# Designing a nanobody against a DUF721 domain-containing protein

The target was a DUF721 domain-containing protein from Aquabacterium sp.

Target sequence: MSRPKPSVPDALPVRDALGRSDVLQHLQRRLREAAELLSVARDVLPGELGAQVSSGTLDETGWTLLARSSAAAAKLRQCLPRIEEALARRGRQVNAIKVRVQSAYRP

Starting nanobody, numbered sequentially rather than by an antibody scheme: QVQLQESGGGLVQAGGSLRLSCAASGTILSRYTTGWYRQAPGKEREFVATILTNGKTYYADSVKGRFTISRDNAKNTVYLQMNSLKPEDTAVYYCAVALAGRGGYYTGWEYWGQGTQVTVSS

The two are predicted to dock like this:
């Protein structure tokens, strides 16, 4: 996932262009929805674990949660039923919750 | 357009039972999450029970063991069987549906019924 970078801003039309782009509006909606799901998950996670978890992709195949370590990922997997229940109480359902370790290896 | 109609409310004595129904038109309930909420006078609307598309169910702690949510796909109806009713269960009960597909499974409760009154007397 990448964010648009400012390259050559034209100050007056930049905001209007972003507001008119269907692609950017859909991305902004998905980011907001993922943040809302993460907030729900953190409400039922132990506080130290919640600080080690962030949201990855959210799409029709599921929702990815990123853990900062393998130990955090293992604890998070044990909490998935509680997260699913918390989502369900708010009328939210995802096809799957996928747990991945956050730090991407780079050569 | 999706419309939800609750029925089955009424006056019942403590310890009694009621079965609420949520019938849907404009959608097929088995394709969506359906839930029950309730609101007592002066209180915020609170979660009661939900049934997911895969059939999993969840309940508020205050109703576990007494209430059962179920779905009859042939009738396109979701039920809330309420047993061992207490005066604290007195509330307007609402069904709600969470639609997926128009931006994903993430939208939350989108459609609500108008509610049915349940009154439990001592």
């Amino acid at each position: 996932m990448s964010r648009p970078k400012p390259s050559v801003p034209d100050a007056l039309p930049v905001r209007d262009a972003l507001g008119r782009s269907d692609v950017l509006q859909h991305l902004q909606r998905r980011l907001r929805e993922a943040a809302e799901l993460l907030s729900v998950a953190r409400d039922v996670l132990p506080g130290e674990l919640g600080a080690q978890v962030s949201s990855g992709t959210l799409d029709e195949t599921g929702w990815t949660l990123l853990a900062r370590s393998s130990a955090a990922a293992a604890k998070l997997r044990q909490c998935l039923p509680r997260i699913e229940e918390a989502l369900a109480r708010r009328g939210r359902q995802v096809n799957a919750i996928k747990v991945r370790v956050q730090s991407a290896y780079r050569p | 357009q999706v419309q939800l109609q609750e029925s089955g409310g009424g006056l019942v004595q403590a310890g009694g039972s009621l079965r609420l129904s949520c019938a849907a038109s404009g959608t097929i309930l088995s394709r969506y999450t359906t839930g029950w909420y309730r609101q007592a006078p002066g209180k915020e609307r609170e979660f009661v029970a939900t049934i997911l598309t895969n059939g999993k169910t969840y309940y508020a702690d205050s109703v576990k063991g007494r209430f059962t949510i179920s779905r009859d796909n042939a009738k396109n109806t979701v039920y809330l069987q309420m047993n061992s009713l207490k005066p604290e269960d007195t509330a307007v009960y609402y069904c709600a549906v969470a639609l997926a597909g128009r931006g994903g499974y993430y939208t939350g409760w989108e459609y609500w019924g108008q509610g049915t009154q349940v009154t439990v007397s001592s």

Every structure and every change in binding described here was computed, not measured.

## 1. Y106→F and G108→T

The starting nanobody served as the template, meaning the best design so far. In its CDR3, Y106 grazed target R92 and Q93, and G108 grazed target R90, G91 and R92. The variant was predicted to bind worse and was dropped. The pose shifted, with F106 against target E33, L37 and R92, and T108 hydrogen-bonded to target G91 and R92. These added contacts did not explain the loss.

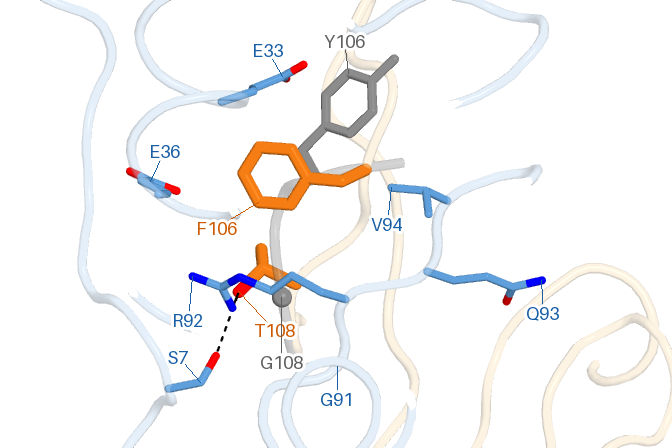
Y106→F and G108→T near target E33 and G91–V94, with the old binder laid onto the new pose (old side chains gray, new orange, target blue). Here and below, any dashes link polar atoms that lie close in one sampled model; a bond that most other predictions lack is treated as absent in the text.

## 2. L52→H and K56→R

In CDR2, L52 rested against target Q93, and K56 formed a salt bridge with target E84. On this prediction, the mutations would weaken binding, so the template stayed. No reliable pose emerged. Arginine kept the positive charge, but either side chain may have fitted poorly.

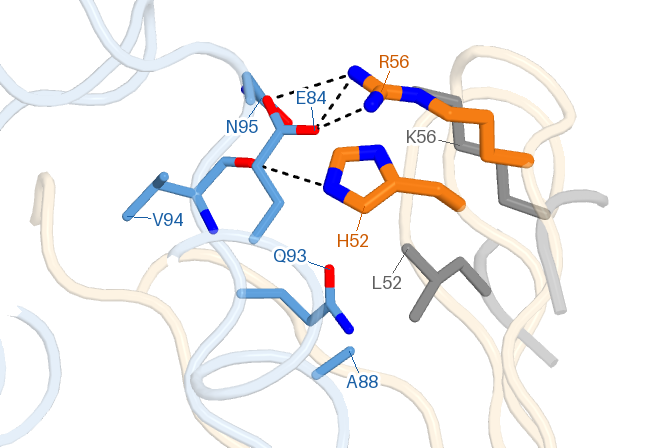
L52→H and K56→R with target E84, A88 and Q93.

## 3. Y105→I and T107→S

In CDR3, Y105 lay against target V94, and T107 brushed target R29. The pair was predicted to leave binding about unchanged and was not kept. I105 met target D59 instead, while S107 had no steady partner. Perhaps neither original residue contributed much in this template.

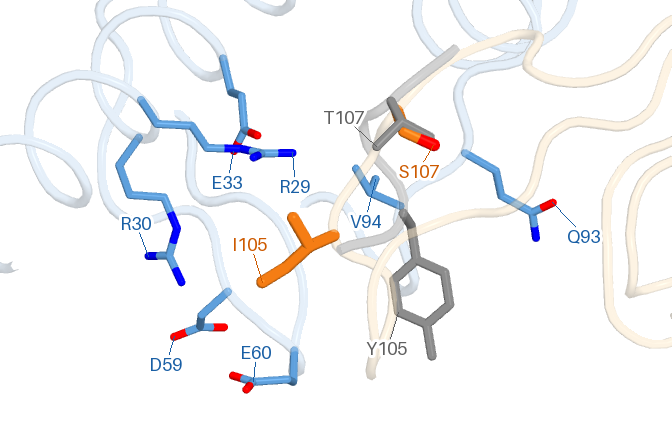
Y105→I and T107→S with target R29, D59 and V94.

## 4. Y106→S and T107→V

Both CDR3 residues made only glancing contact, Y106 with target R92 and Q93, and T107 with target R29. Swapping in serine and valine gave a stronger predicted binder, which became the template. S106 formed a backbone hydrogen bond with target Q93, and V107 formed one with target R92 while leaning on target E33. Binder Y105 also reached target D59. Losing the ring at 106 may have let the loop settle along the target backbone.

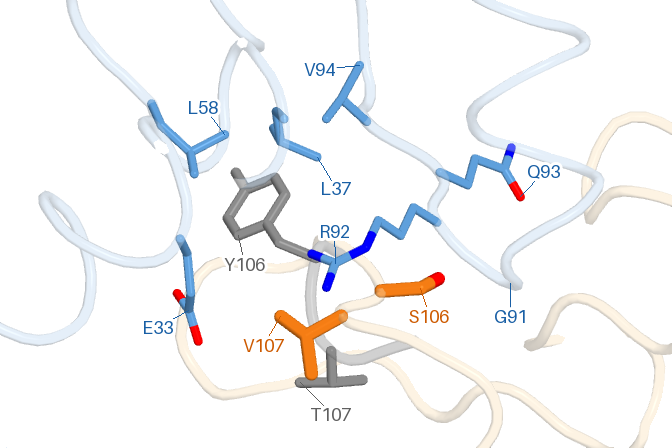
Y106→S and T107→V with target E33, R92 and Q93.

## 5. Y59→D and G104→Q

The backbone of CDR2 Y59 bonded to target R89, and CDR3 G104 skimmed target N95. Binding was expected to decrease relative to the template, which was retained. Binder D59 kept the bond, and Q104 only brushed target E60 and N95. The contacts offered no clear cause, though the loop may have needed glycine's flexibility.

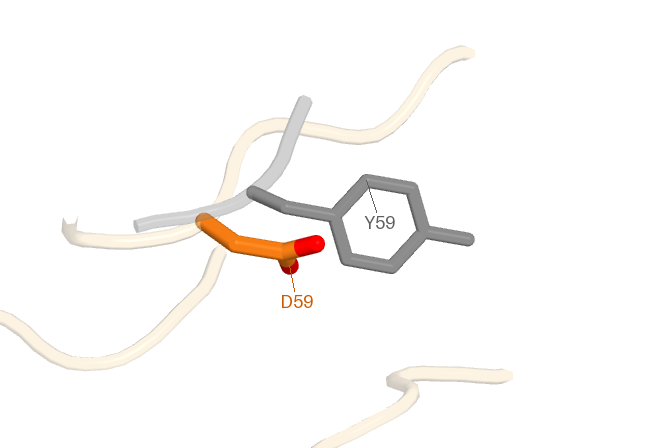
Y59→D, with no target residue close enough to be drawn.

## 6. T33→R and G108→T

CDR1 T33 hydrogen-bonded to target Q93, and CDR3 G108 now paired backbones with target G91. This variant was predicted to bind far worse and was discarded. It had no dependable pose. A long arginine or a branched threonine may have crowded the target loop.

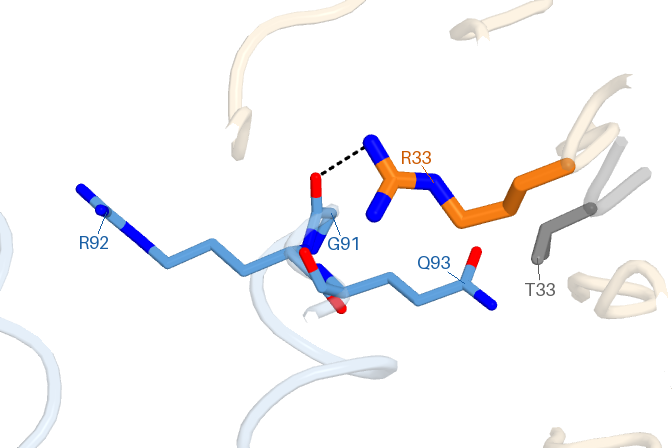
T33→R with target G91, R92 and Q93.

## 7. V107→W and W109→L

In CDR3, V107 contacted target E33 and R92, while W109 covered target R90 and G91 and bonded to the target R89 backbone. On this prediction, binding would be much weaker, so the template stood. W107 spread over target E33, E36, L37 and R92 without valine's backbone bond, and L109 touched only target G91. Leucine lacks tryptophan's ring NH, and the extra packing at 107 apparently could not replace the lost hydrogen bonds.

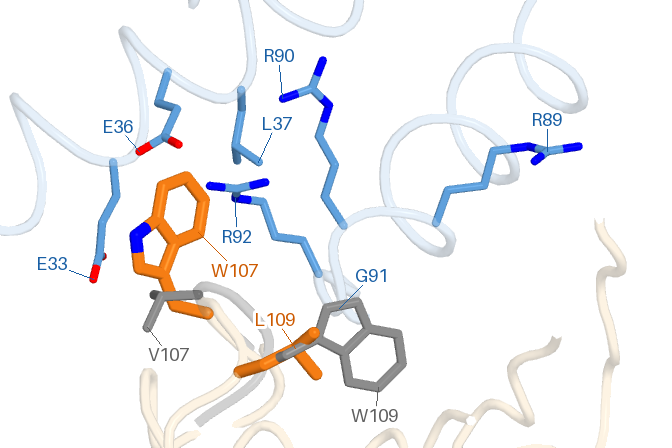
V107→W and W109→L with target E33, E36, L37 and R89–R92.

## 8. Y58→L and S106→W

CDR2 Y58 lay across target E84, E85 and A88, and CDR3 S106 paired backbones with target Q93. The mutations were predicted to weaken binding sharply and were rejected. The complex could not be modelled with confidence. Losing a flat ring at 58 or adding a large one at 106 could have been responsible.

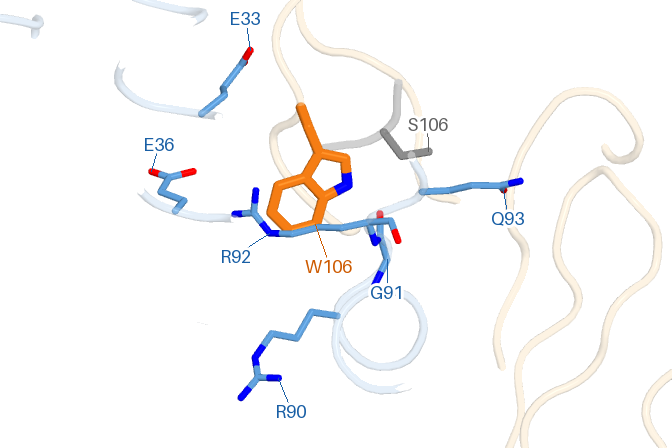
S106→W near target G91–Q93, with the variant laid onto the earlier design's pose.

## 9. L52→G and Y105→F

CDR2 L52 contacted target Q93, and CDR3 Y105 now hydrogen-bonded to target E33 and lay against target L58, D59 and V94. The swaps left a much weaker predicted binder, which was set aside. G52 scarcely reached target Q93, and F105 touched target E33 and L58 without the hydrogen bond. Both the missing side chain and the missing hydroxyl plausibly mattered.

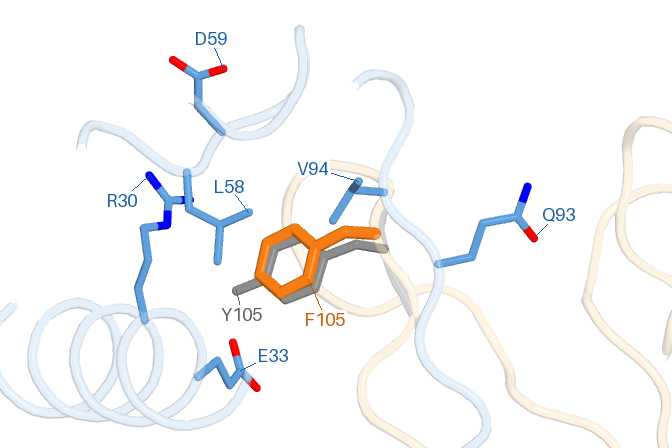
Y105→F with target E33, L58, D59 and V94.

## 10. T50→Y and G104→Y

CDR2 T50 sat against target A88, and CDR3 G104 grazed target N95. Binding was expected to fall steeply, and the template was kept. No trustworthy pose was found, perhaps because one or both sites lacked room for a ring.

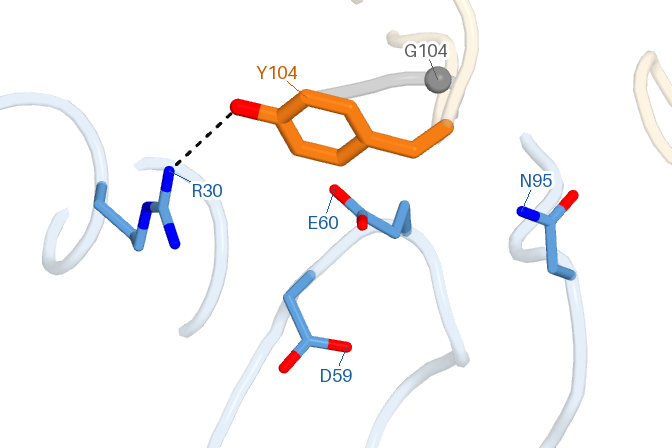
G104→Y with target D59, E60 and N95.

## 11. Y59→K and Y105→K

CDR2 Y59 bonded through its backbone to target R89, and CDR3 Y105 through its hydroxyl to target E33. The variant was predicted to bind worse and was dropped. Both bonds vanished, as did backbone bonds from binder G103 to target E60 and binder V107 to target R92. Despite nearby acidic residues, neither lysine formed a salt bridge, so charge seemed a poor substitute for the rings.

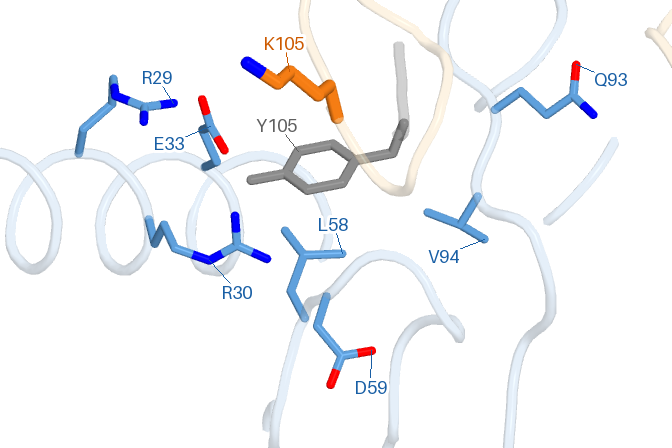
Y105→K with target E33, D59 and Q93.

## 12. A98→G and Y105→F

In CDR3, A98 rested on target G91, and Y105 bonded to target E33. On this prediction, the pair would weaken binding, so it was not adopted. G98 hardly reached target G91, and F105 packed against target E33, L58 and V94 without a hydrogen bond. Removing the methyl and the hydroxyl probably loosened the fit.

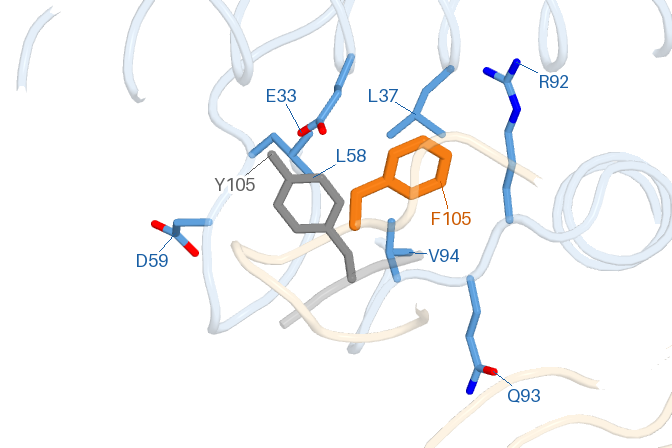
Y105→F with target E33, L58 and V94.

## 13. L52→K and V107→A

CDR2 L52 touched target Q93, and CDR3 V107 engaged target E33 and R92. The mutations were predicted to weaken binding greatly and were discarded. K52 gained a salt bridge to target E84 and a bond to the target V94 backbone, but A107 only grazed the surface. Binder T53, Y59 and G103 also lost hydrogen bonds, which may have outweighed the new ion pair.

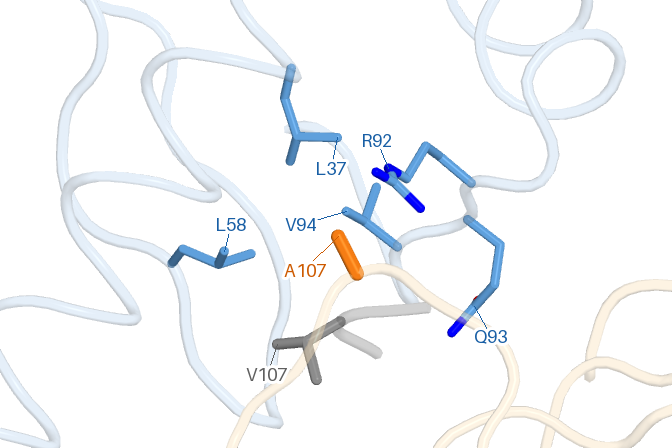
V107→A near target L37, R92 and Q93, with the old binder laid onto the new pose.

## 14. T33→Q and Y58→F

CDR1 T33 bonded to target Q93, and CDR2 Y58 covered target E84, E85 and A88. The swaps gave a stronger predicted binder, which became the template. Q33 bonded to the target A88 backbone and lay against target G91, while F58 kept tyrosine's contacts. Glutamine's reach may have helped and the hydroxyl at 58 seemed dispensable, but neither mutation was tested alone.

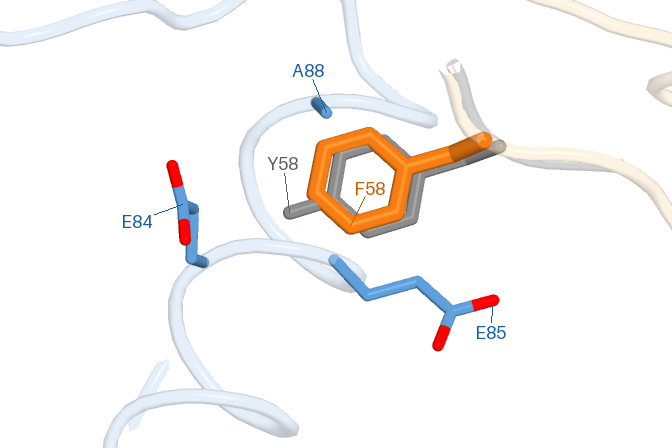
Y58→F with target E84, E85 and A88.

## 15. L52→A and Y59→F

In CDR2, L52 leaned on target Q93, and the Y59 backbone bonded to target R89. Binding was expected to decrease, so the template stayed. F59 kept its bond, but A52 scarcely met target Q93, and binder Q33 lost its bond to target A88. Leucine may have helped support that neighboring interaction.

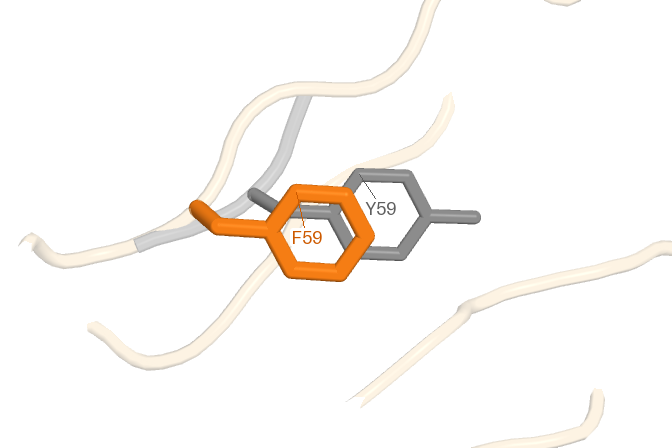
Y59→F, with no target residue near enough to be drawn.

## 16. A98→L and G108→K

In CDR3, A98 touched target G91, and G108 paired with that residue's backbone. The variant was predicted to bind far worse and was rejected. L98 reached target G91 and R92, but K108 lost the pairing, and binder S106 and W109 lost bonds to the target backbone. Added bulk probably pried the loops apart.

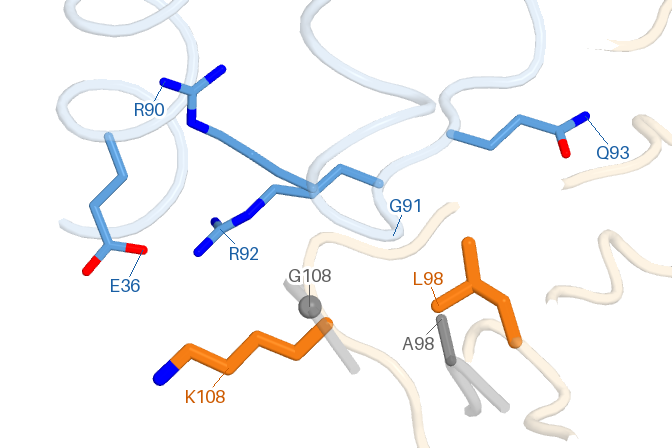
A98→L and G108→K with target E36 and R90–Q93.

## 17. F58→H and Y105→I

CDR2 F58 covered target E84, E85 and A88, while CDR3 Y105 engaged target E33, L58 and V94. On this prediction, binding would be much weaker, so the template remained. H58 lost target E84, I105 lay against target L58, D59 and E60, and binder G103 lost its backbone bond. Isoleucine had been tolerated in trial 3, but tyrosine now had a hydrogen bond to lose.

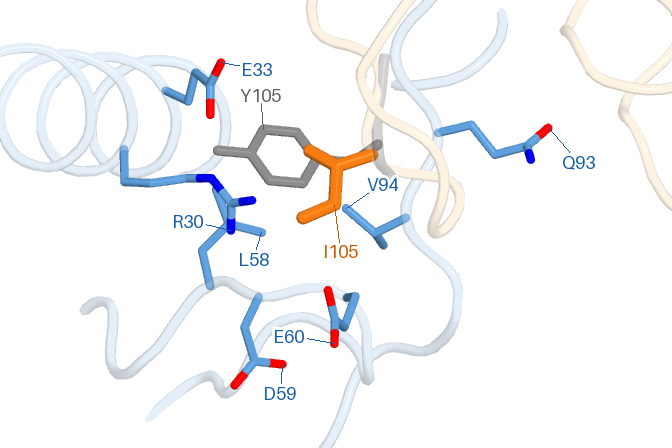
Y105→I with target E33, L58, D59 and E60.

## 18. L52→M and G104→S

CDR2 L52 rested against target Q93, and CDR3 G104 skimmed target N95. The pair was predicted to weaken binding and was dropped. M52 touched target A88 and Q93, S104 had no steady partner, and binder G103 lost its bond to target E60. Serine may have disturbed a turn that suited glycine.

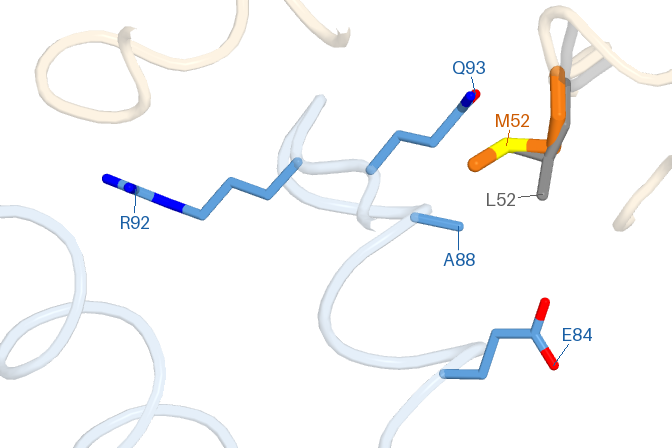
L52→M with target A88 and Q93.

## 19. Y32→S and A100→L

Neither CDR1 Y32 nor CDR3 A100 contacted the target steadily. The swaps produced a stronger predicted binder, which became the template. S32 still had no steady contact, but L100 reached target Q93, and binder Q33 gained a bond to the target R92 backbone. Leucine may have filled spare space, although an indirect effect of serine remained possible.

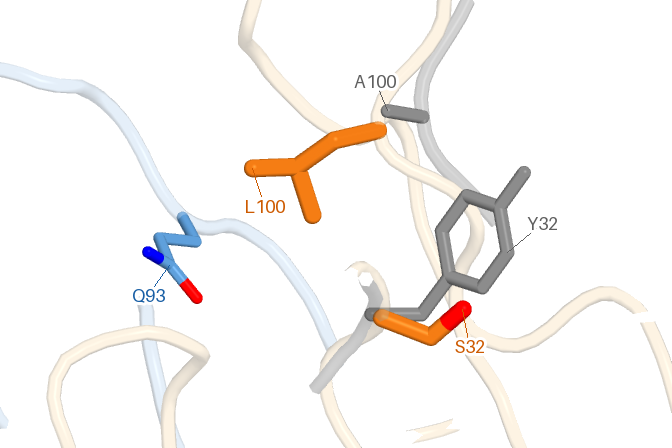
Y32→S and A100→L with target Q93.

## What the predictions favored

The best design came from trial 19 and carried Y32→S, T33→Q, Y58→F, A100→L, Y106→S and T107→V. It had a confidently modelled interface and was predicted to bind far better than the starting nanobody.

Final sequence: QVQLQESGGGLVQAGGSLRLSCAASGTILSRSQTGWYRQAPGKEREFVATILTNGKTFYADSVKGRFTISRDNAKNTVYLQMNSLKPEDTAVYYCAVALLGRGGYSVGWEYWGQGTQVTVSS

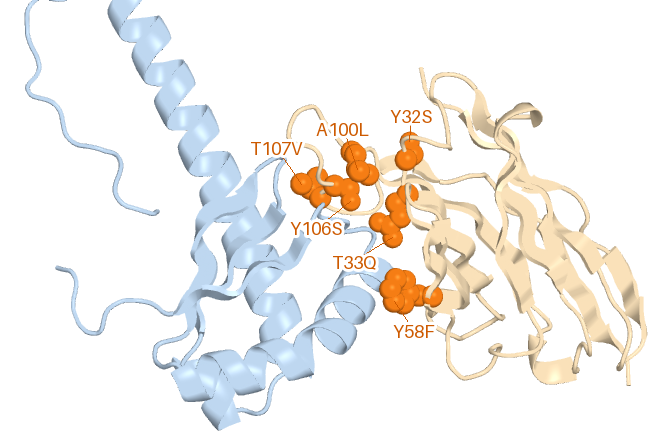
The final complex, with the target pale blue, the binder pale orange and side chains that differ from the start as orange spheres.

Because mutations came in pairs, preferences at single positions remained inferences. Above all, the predictions favored hydrogen bonds to the target backbone from A88 to Q93. These came from binder Q33's amide, the hydrogen-bonding groups of framework Y37 and CDR3 W109, and a compact run of S106, V107 and G108, with small A98 alongside.

Around this core, the models favored binder L52, T53 and L100 against target Q93, and tyrosine at 105 to bond with target E33 and cover target L58 and V94. Along the target helix, they favored a phenyl ring at binder 58, with T50 against target A88, K56 paired with target E84, and F47 and Y59 at target R89.

The predictions argued against bulk at binder 50, 98 and 106, against replacing L52, Y59, G104 or G108, and against much larger or smaller residues at 107. Extra contacts or charges did not pay when the backbone hydrogen bonds were lost.